A lysine at the tip of a hairpin loop is the landmark of the bacterial glycine cleavage system H protein, where it carries the lipoyl cofactor. The nanobody examined here sits against that loop and the neighbouring strands. All structures are computed, and each rise or fall in binding is a prediction that no experiment has checked.

Target sequence: MAKRPADARYLPTHEWGRLEKDGTVTVGITDFAVDQLNDLTFVDFRKEKGDKIEKGESFGEIESVKAVSDMYCPVSGTVLAVNSDVSANDFEALKKDAFGKGWLLKIKPSNPKELDSAKSLADYEKQLASEAH

Starting nanobody: QVQLVESGGALVQPGGSLRLSCAASGFTSGIGNARWYRQAPGKEREWVAGIRSYRNKISYEDSVEGRFTISRDDARNTVYLQMNSLKPEDTAVYYCAANEKRDKYINEIYWGQGTQVTVSS

Predicted structure:
Amino acid sequence: MAKRPADARYLPTHEWGRLEKDGTVTVGITDFAVDQLNDLTFVDFRKEKGDKIEKGESFGEIESVKAVSDMYCPVSGTVLAVNSDVSANDFEALKKDAFGKGWLLKIKPSNPKELDSAKSLADYEKQLASEAH
Amino acid sequence: QVQLVESGGALVQPGGSLRLSCAASGFTSGIGNARWYRQAPGKEREWVAGIRSYRNKISYEDSVEGRFTISRDDARNTVYLQMNSLKPEDTAVYYCAANEKRDKYINEIYWGQGTQVTVSS
């Protein structure tokens, strides 16, 4: 299980965003989302490098044998990169390192303060505890 | 109660064609995304083709692209797979799978029982 980073911000829908030192934002889905989906089979990215994206916009769908989920972006900006392994349906990094090599998007944010409205790690883990019931 | 029923599987010669159908019932909001999987004996189930609600985007696994065509008829709640230029390696049980149009974060995928396609001379 990957340790959830304290320097990331979390959406209730189980995406994470992390403001990097260079001012870019890295986006992914959490280890909880990966566990809930289980056997991952397919991903459809709706965005590619150069596309604009708005906070709360779905950037794609990810599928397993049992479920499909939209993935939502926590900030507005311009897409700098999409993870090429994941877009080619290679999910090993996502399964093993959701907060590192399992990243999904890299964004040049138009307003990085938008991340402040997402949950802290503490608030996200409180949400997970209540959803475990 | 959601139910998906595949039909159209048969024994065909190499180079032949088949059209599979998947009739969905019990969806109150209609079919969201639909897809076909296949499973050959002793192999893991593999994704073959999909059609998504979002902009009706269609995708294929590389080995079937150009030979297989997925389509849907929402008025009949039915998904199709037209399979042309069939090869022995296409032999498998073909499964239809779909989720309902919902706006939940996670949407359950329902599966049919499968239909057998056998490509042999």
């Amino acid at each position: 299980m990957a340790k959830r980073p304290a320097d990331a911000r979390y959406l209730p829908t189980h995406e994470w965003g992390r403001l990097e030192k260079d001012g870019t934002v890295t986006v992914g889905i959490t280890d909880f989302a990966v566990d809930q989906l289980n056997d991952l089979t397919f991903v459809d990215f709706r965005k590619e490098k150069g596309d604009k994206i708005e906070k709360g916009e779905s950037f794609g769908e990810i599928e397993s044998v049992k479920a499909v989920s939209d993935m939502y972006c926590p900030v507005s900006g311009t897409v700098l990169a999409v993870n090429s392994d994941v877009s080619a349906n290679d999910f090993e990094a996502l399964k093993k390192d959701a907060f590192g090599k399992g990243w999904l998007l890299k964004i040049k944010p138009s307003n990085p303060k938008e991340l402040d409205s997402a949950k802290s790690l503490a608030d996200y883990e409180k949400q997970l505890a209540s959803e475990a019931h | 109660q959601v139910q998906l029923v595949e039909s159209g599987g048969a024994l065909v010669q190499p180079g032949g064609s088949l059209r599979l159908s998947c009739a969905a019932s019990g969806f109150t909001s209609g079919i969201g995304n639909a897809r076909w999987y296949r499973q050959a004996p002793g192999k893991e189930r593999e994704w073959v083709a999909g059609i998504r609600s979002y902009r009706n985007k269609i995708s294929y696994e590389d080995s079937v692209e150009g030979r297989f065509t997925i389509s849907r008829d929402d008025a009949r709640n039915t998904v199709y797979l037209q399979m042309n230029s069939l090869k022995p390696e296409d032999t498998a049980v073909y499964y239809c799978a779909a989720n309902e149009k919902r706006d939940k974060y996670i949407n359950e995928i329902y599966w049919g029982q499968g239909t057998q396609v056998t490509v042999s001379s």

Numbering runs sequentially along each chain rather than by an antibody scheme, and residues belong to the binder unless marked as the target's. Each trial is compared with the parent sequence, the best design up to that point.

At the start, N33 and R35 in CDR1 and R52 and K57 in CDR2 face an acidic patch formed by target D44, E61 and E63. CDR3 runs along target residues 66 to 69, pairing with them partly backbone to backbone, while framework residues Y37, W47 and W111 cover target T41, F42 and V65, respectively.

Trial 1 tests S59R+Y105L, and computed binding goes down. In CDR2, arginine at 59 rests against target F42 as serine does. In CDR3, leucine at 105 still touches target T13 but has no hydroxyl to bond to its backbone, and it no longer reaches target H14. The hydrogen bond from Y37 to target T41 also disappears. Losing the tyrosine is a plausible cost, although either mutation could be responsible.

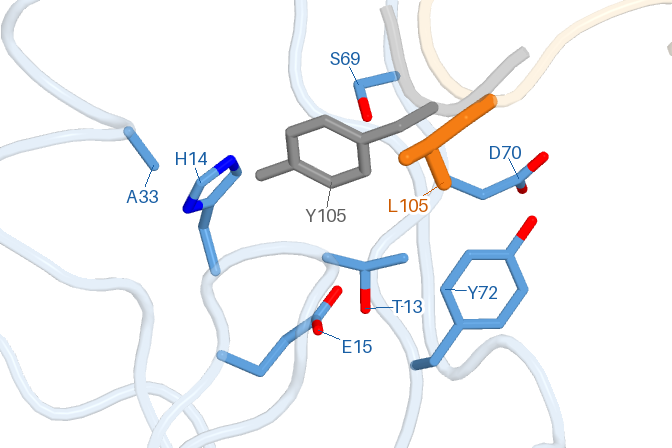
Y105L is shown with the old side chain in gray, the new one in orange and target residues, including T13, H14 and S69, in blue. Throughout, dashed lines are the polar contacts of just the one model drawn; only those that persist from model to model count as bonds in the text.

In trial 2, N33Y+R35W+E108D comes out far behind in the prediction. In the parent sequence, N33 hydrogen-bonds to target E61, R35 forms a salt bridge with target E63, and E108 in CDR3 only grazes target K66. The variant cannot be placed reliably, so its contacts are unknown. Bulky aromatic rings may fit poorly where polar groups meet the glutamates.

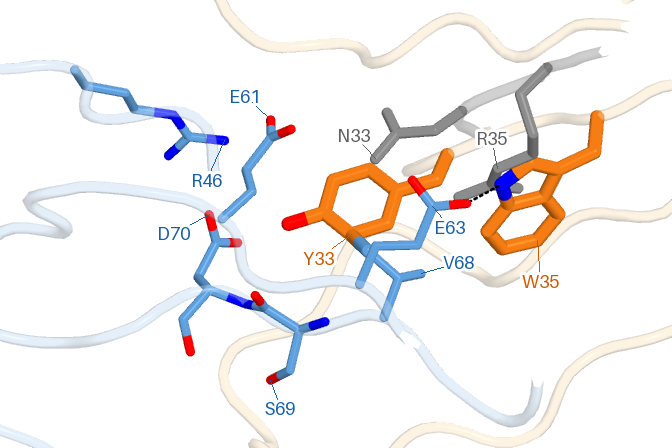
N33Y+R35W is shown near target R46, E61, E63 and V68.

Trial 3 introduces Y105P+I106P, and computed binding stays about level. Proline at 105 gives up the tyrosine's contacts with target T13 and H14 and lies against target S69 and Y72. Position 106 touches the target only lightly before and after, while R35, Y37 and I109 add contacts with target E63. These gains and losses may cancel, and the starting design remains the parent sequence.

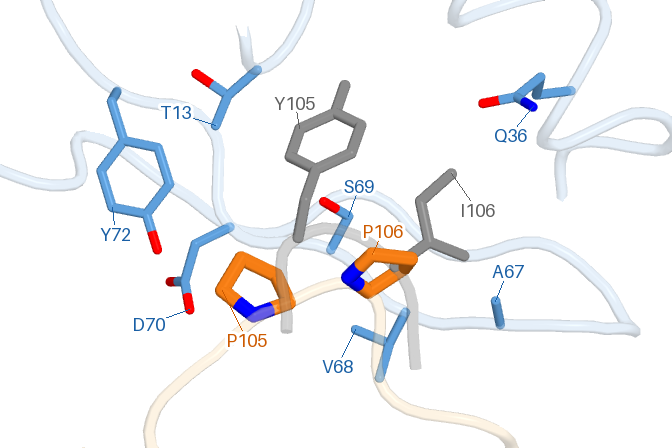
Y105P+I106P is shown with target T13, Q36, S69 and Y72 among its neighbours.

With K104G in trial 4, computed binding goes up. This CDR3 lysine has no lasting partner on the target, and the glycine merely brushes target D70. The added packing appears nearby, where I106 settles against target A67 and S69. Glycine permits backbone angles that other residues disfavor, so it may let the loop lie closer to the strand. K104G is carried forward.

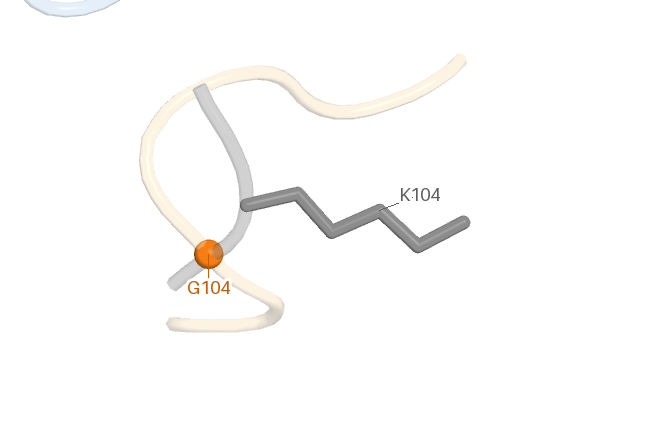
K104G is shown with no target residue near enough to be drawn.

Trial 5, R52Y+I109M, sends computed binding sharply down. R52 forms salt bridges with target D44, E61 and E63, whereas tyrosine offers an uncharged hydrogen bond to target E63 and contact with target F42. In CDR3, I109 lies across target K66, A67 and V68 and bonds to the backbone of that lysine. Methionine trades all this for contact with target E63, and I106 loses its new packing too. Both charge pairing and loop fit appear to suffer, in unknown proportions.

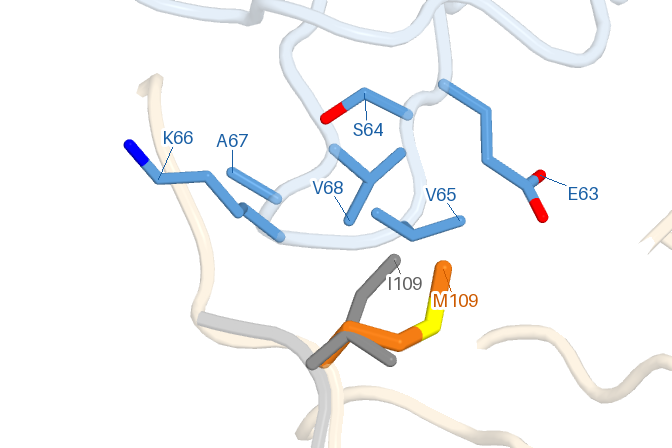
I109M is shown beside the target segment from E63 to V68.

T28S+N56G+I106P, in trial 6, comes out far behind in the prediction. Neither position 28 in CDR1 nor position 56 in CDR2 engages the target steadily, before or after. I106 rests on target Q36, A67 and S69, but proline only skims the strand, and neighbouring Y105 loses its backbone bond to target D70 and its contact with target Y72. The contacts point toward the proline, though the other mutations could act through loop shape.

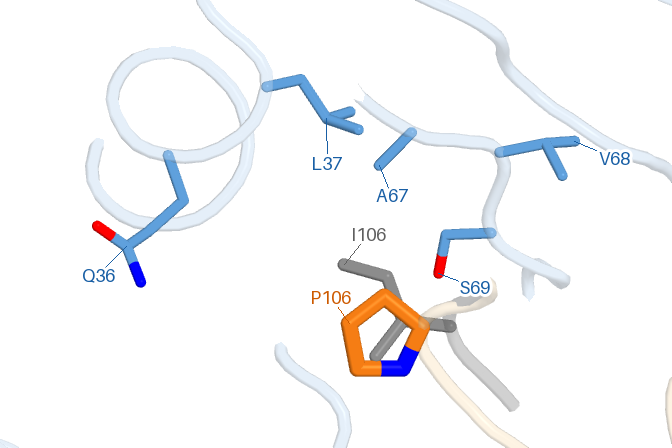
I106P is shown with target Q36, L37, A67, V68 and S69.

Trial 7 makes Y105P alone, and computed binding goes down. Proline retains the backbone bond to target D70 and the contact with target Y72, and it adds a hydrogen bond to target S69. However, it no longer reaches target T13, and I106 loosens from target A67 and S69. New contacts elsewhere with target E63 and F42 apparently do not compensate. In this parent sequence, the tyrosine seems to help both through its reach and by seating its neighbour.

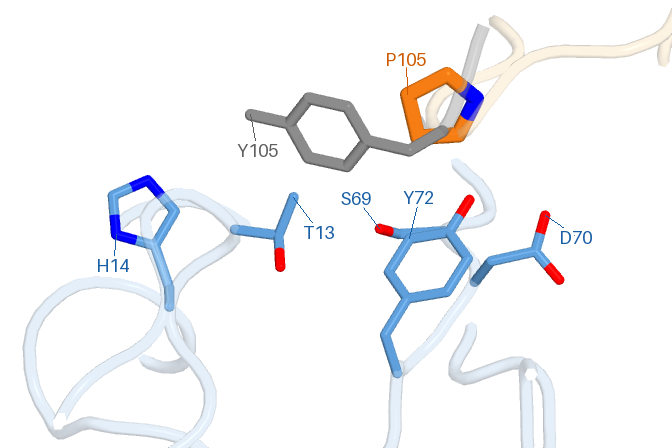
Y105P is shown with target T13, H14, S69, D70 and Y72.

For K57A in trial 8, computed binding goes down steeply. The lysine lies against target D44 and forms a salt bridge with it, while the short, neutral alanine makes no sustained contact. I106 also slips off target A67. Because the mutation stands alone, it gives direct support to the idea that a long, positive side chain suits this edge of the acidic patch.

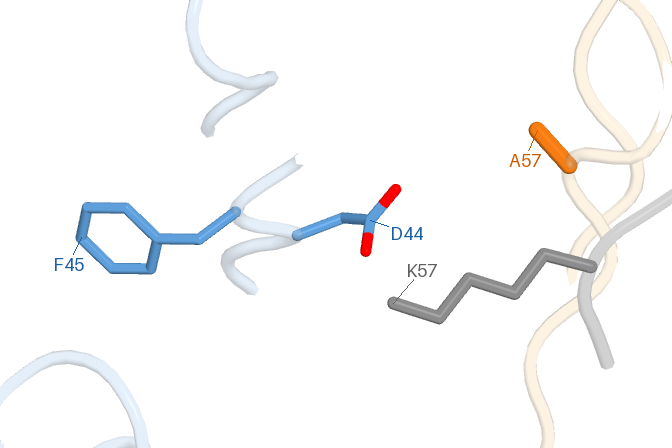
K57A is shown next to target D44 and F45.

Trial 9 combines N33S+R35T+G104P and comes out ahead in the prediction. Serine at 33 preserves the hydrogen bond to target E61. Threonine at 35 replaces the salt bridge to target E63 with a hydrogen bond and close packing, and the backbone of P104 bonds to target Y72. Around them, Y37 reaches target E63, R52 meets target F42 and K57 bonds to the backbone of target F45, although R52 loses its salt bridge to target D44 and Y105 leaves target Y72.

Small hydroxyl-bearing residues may satisfy the glutamates while leaving room for their neighbours, but no single mutation can be credited from this comparison. All three enter the parent sequence.

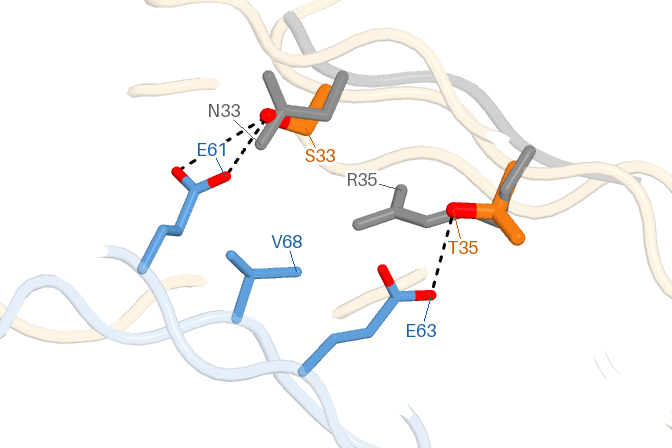
N33S+R35T is shown facing target E61, E63 and V68.

In trial 10, T35R+P104G brings computed binding down. Arginine restores the salt bridge to target E63, while glycine gives up the hydrogen bond to target Y72. Elsewhere in CDR3, K101 loses a salt bridge to target D70, Y105 loses its backbone bond to the same residue, and I106 leaves target Q36. The restored charge pair seems unable to offset a looser loop.

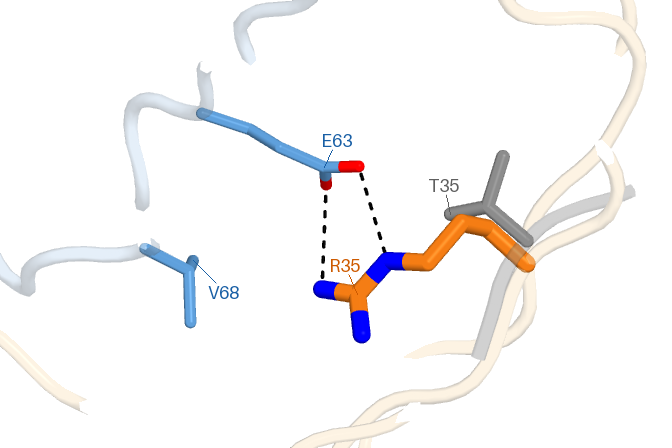
T35R is shown with target E63 and V68.

Trial 11 takes P104G by itself, and it also comes out behind in the prediction. Again the bond to target Y72 is lost, along with the links from K101 and Y105 to target D70, and here Y105 also loses a hydrogen bond to target Q36. Proline probably steadies this version of CDR3. Since P104G alone is enough to lower computed binding, the previous result cannot be pinned on arginine at 35.

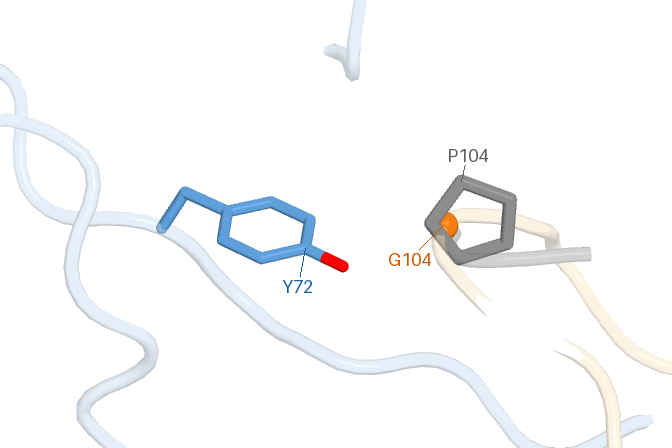
P104G is shown beside target Y72.

With S59R+E108D in trial 12, computed binding goes down by a wide margin. R59 stays against target F42 and gains a salt bridge to target D44, while position 108 remains at the fringe of target K66 and A67. Meanwhile K101 parts from target D70, and Y105 from target H14 and Q36. Arginine might compete with K57 for the same aspartate, or D108 might disturb CDR3, but the contacts do not settle why the drop is so large.

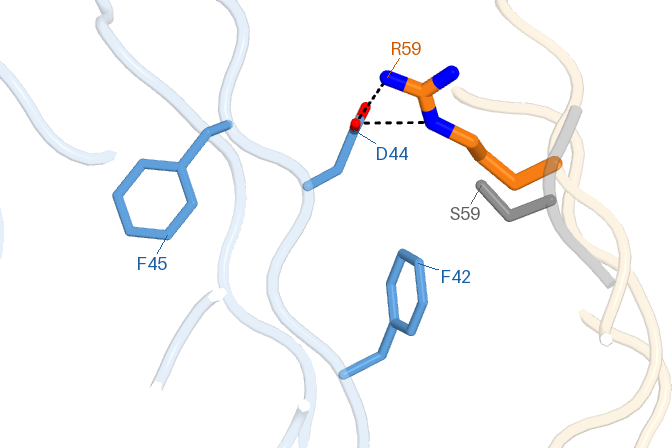
S59R is shown with target F42, D44 and F45.

Trial 13 pairs R52Y+I109F, which comes out far behind in the prediction. No dependable arrangement of the complex emerges. The mutations remove the charge that pairs with target E61 and E63 and put a large ring where isoleucine fits against target E63, K66, A67 and V68. As in trial 5, the two positions change together, so their effects cannot be separated.

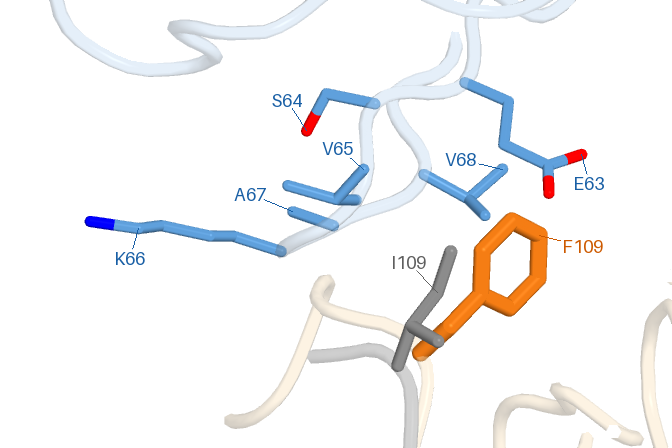
I109F is shown overlaid on the pose of the parent sequence, beside target residues E63 to V68.

N107G, in trial 14, takes computed binding far down. This CDR3 position bonds backbone to backbone with target V68, and glycine keeps that bond. The losses lie elsewhere in the loop, between K101 and target D70, P104 and target Y72, and Y105 and target Q36, while W47 gains contact with target T41. Asparagine may therefore support the shape of the proline-containing loop. The parent sequence is still that of trial 9.

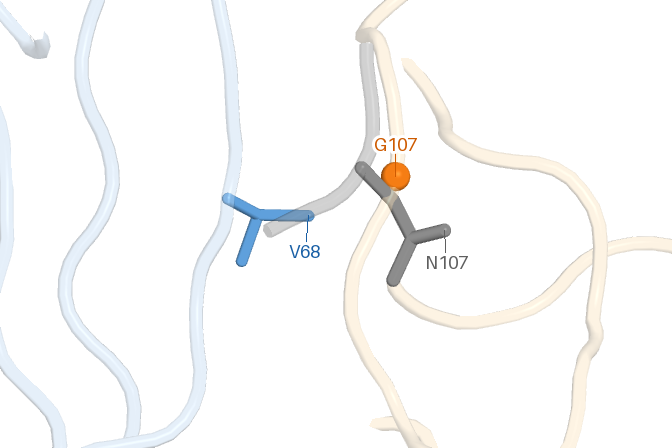
N107G is shown opposite target V68.

Trial 15 joins P104G+N107G, and computed binding goes up. G104 loses the bond to target Y72 and only brushes target D70, while G107 stays paired with the backbone of target V68. K101 again releases target D70, and Y105 its bond to target Q36. This time, however, R102 forms salt bridges with target E61 and D70 and lies against target V68.

Each mutation lowers computed binding when made alone in the same parent sequence, so their effects are not additive. A reasonable inference is that the loop needs freedom at both positions to bring R102 onto the acidic surface. Both are kept.

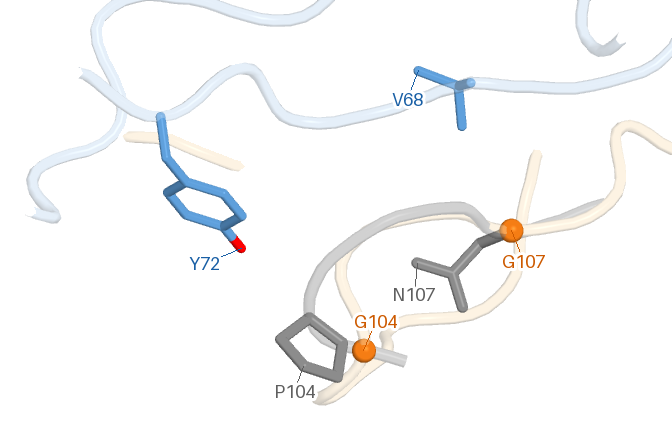
P104G+N107G is shown with target V68 and Y72.

The design from trial 15 is the best of the series and comes out far ahead of the start in the prediction. It differs from the starting nanobody by N33S+R35T+K104G+N107G.

Final sequence: QVQLVESGGALVQPGGSLRLSCAASGFTSGIGSATWYRQAPGKEREWVAGIRSYRNKISYEDSVEGRFTISRDDARNTVYLQMNSLKPEDTAVYYCAANEKRDGYIGEIYWGQGTQVTVSS

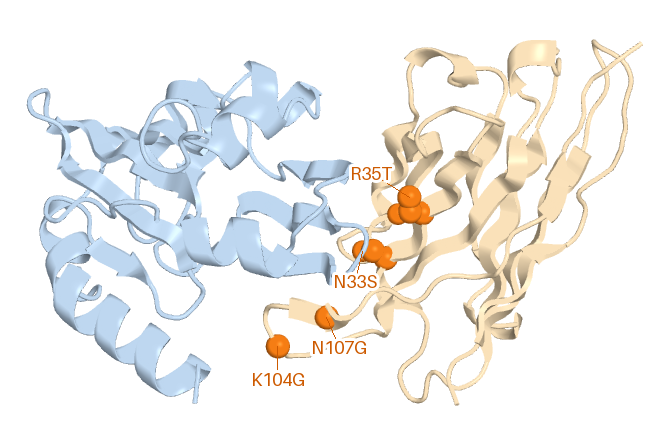
The final complex is shown with the target in pale blue, the binder in pale orange and the side chains that differ from the start as orange spheres.

Against this target, the predictions favor long, positive side chains at particular places on the acidic surface: K57 at target D44, R52 at target E61 and E63, and R102 at target E61 and D70. Of these, only K57 is tested alone. Beside them, small hydrogen-bonding residues at 33 and 35 suit the glutamates. The aromatic residues Y37, W47, Y54 and W111 cover target T41, F42, R46 and V65 in the model, though none is varied.

Along the target's hairpin and strand, the favored CDR3 makes backbone hydrogen bonds from positions 105, 107 and 109, with tyrosine at 105 and isoleucines at 106 and 109 supplying the packing. Glycines at 104 and 107 do best as a pair, and introducing just one into the loop that has P104 and N107 lowers computed binding.

The predictions argue against alanine at 57 and against proline as a lone replacement for Y105. With less certainty, because the mutations come in groups, they also disfavor aromatic residues at 33, 35 and 52, arginine at 59, leucine at 105, aspartate at 108, and methionine or phenylalanine at 109, and no variant with proline at 106 gains ground. What they favor overall is positive charge that reaches the target's carboxylates while CDR3 stays seated along the strand.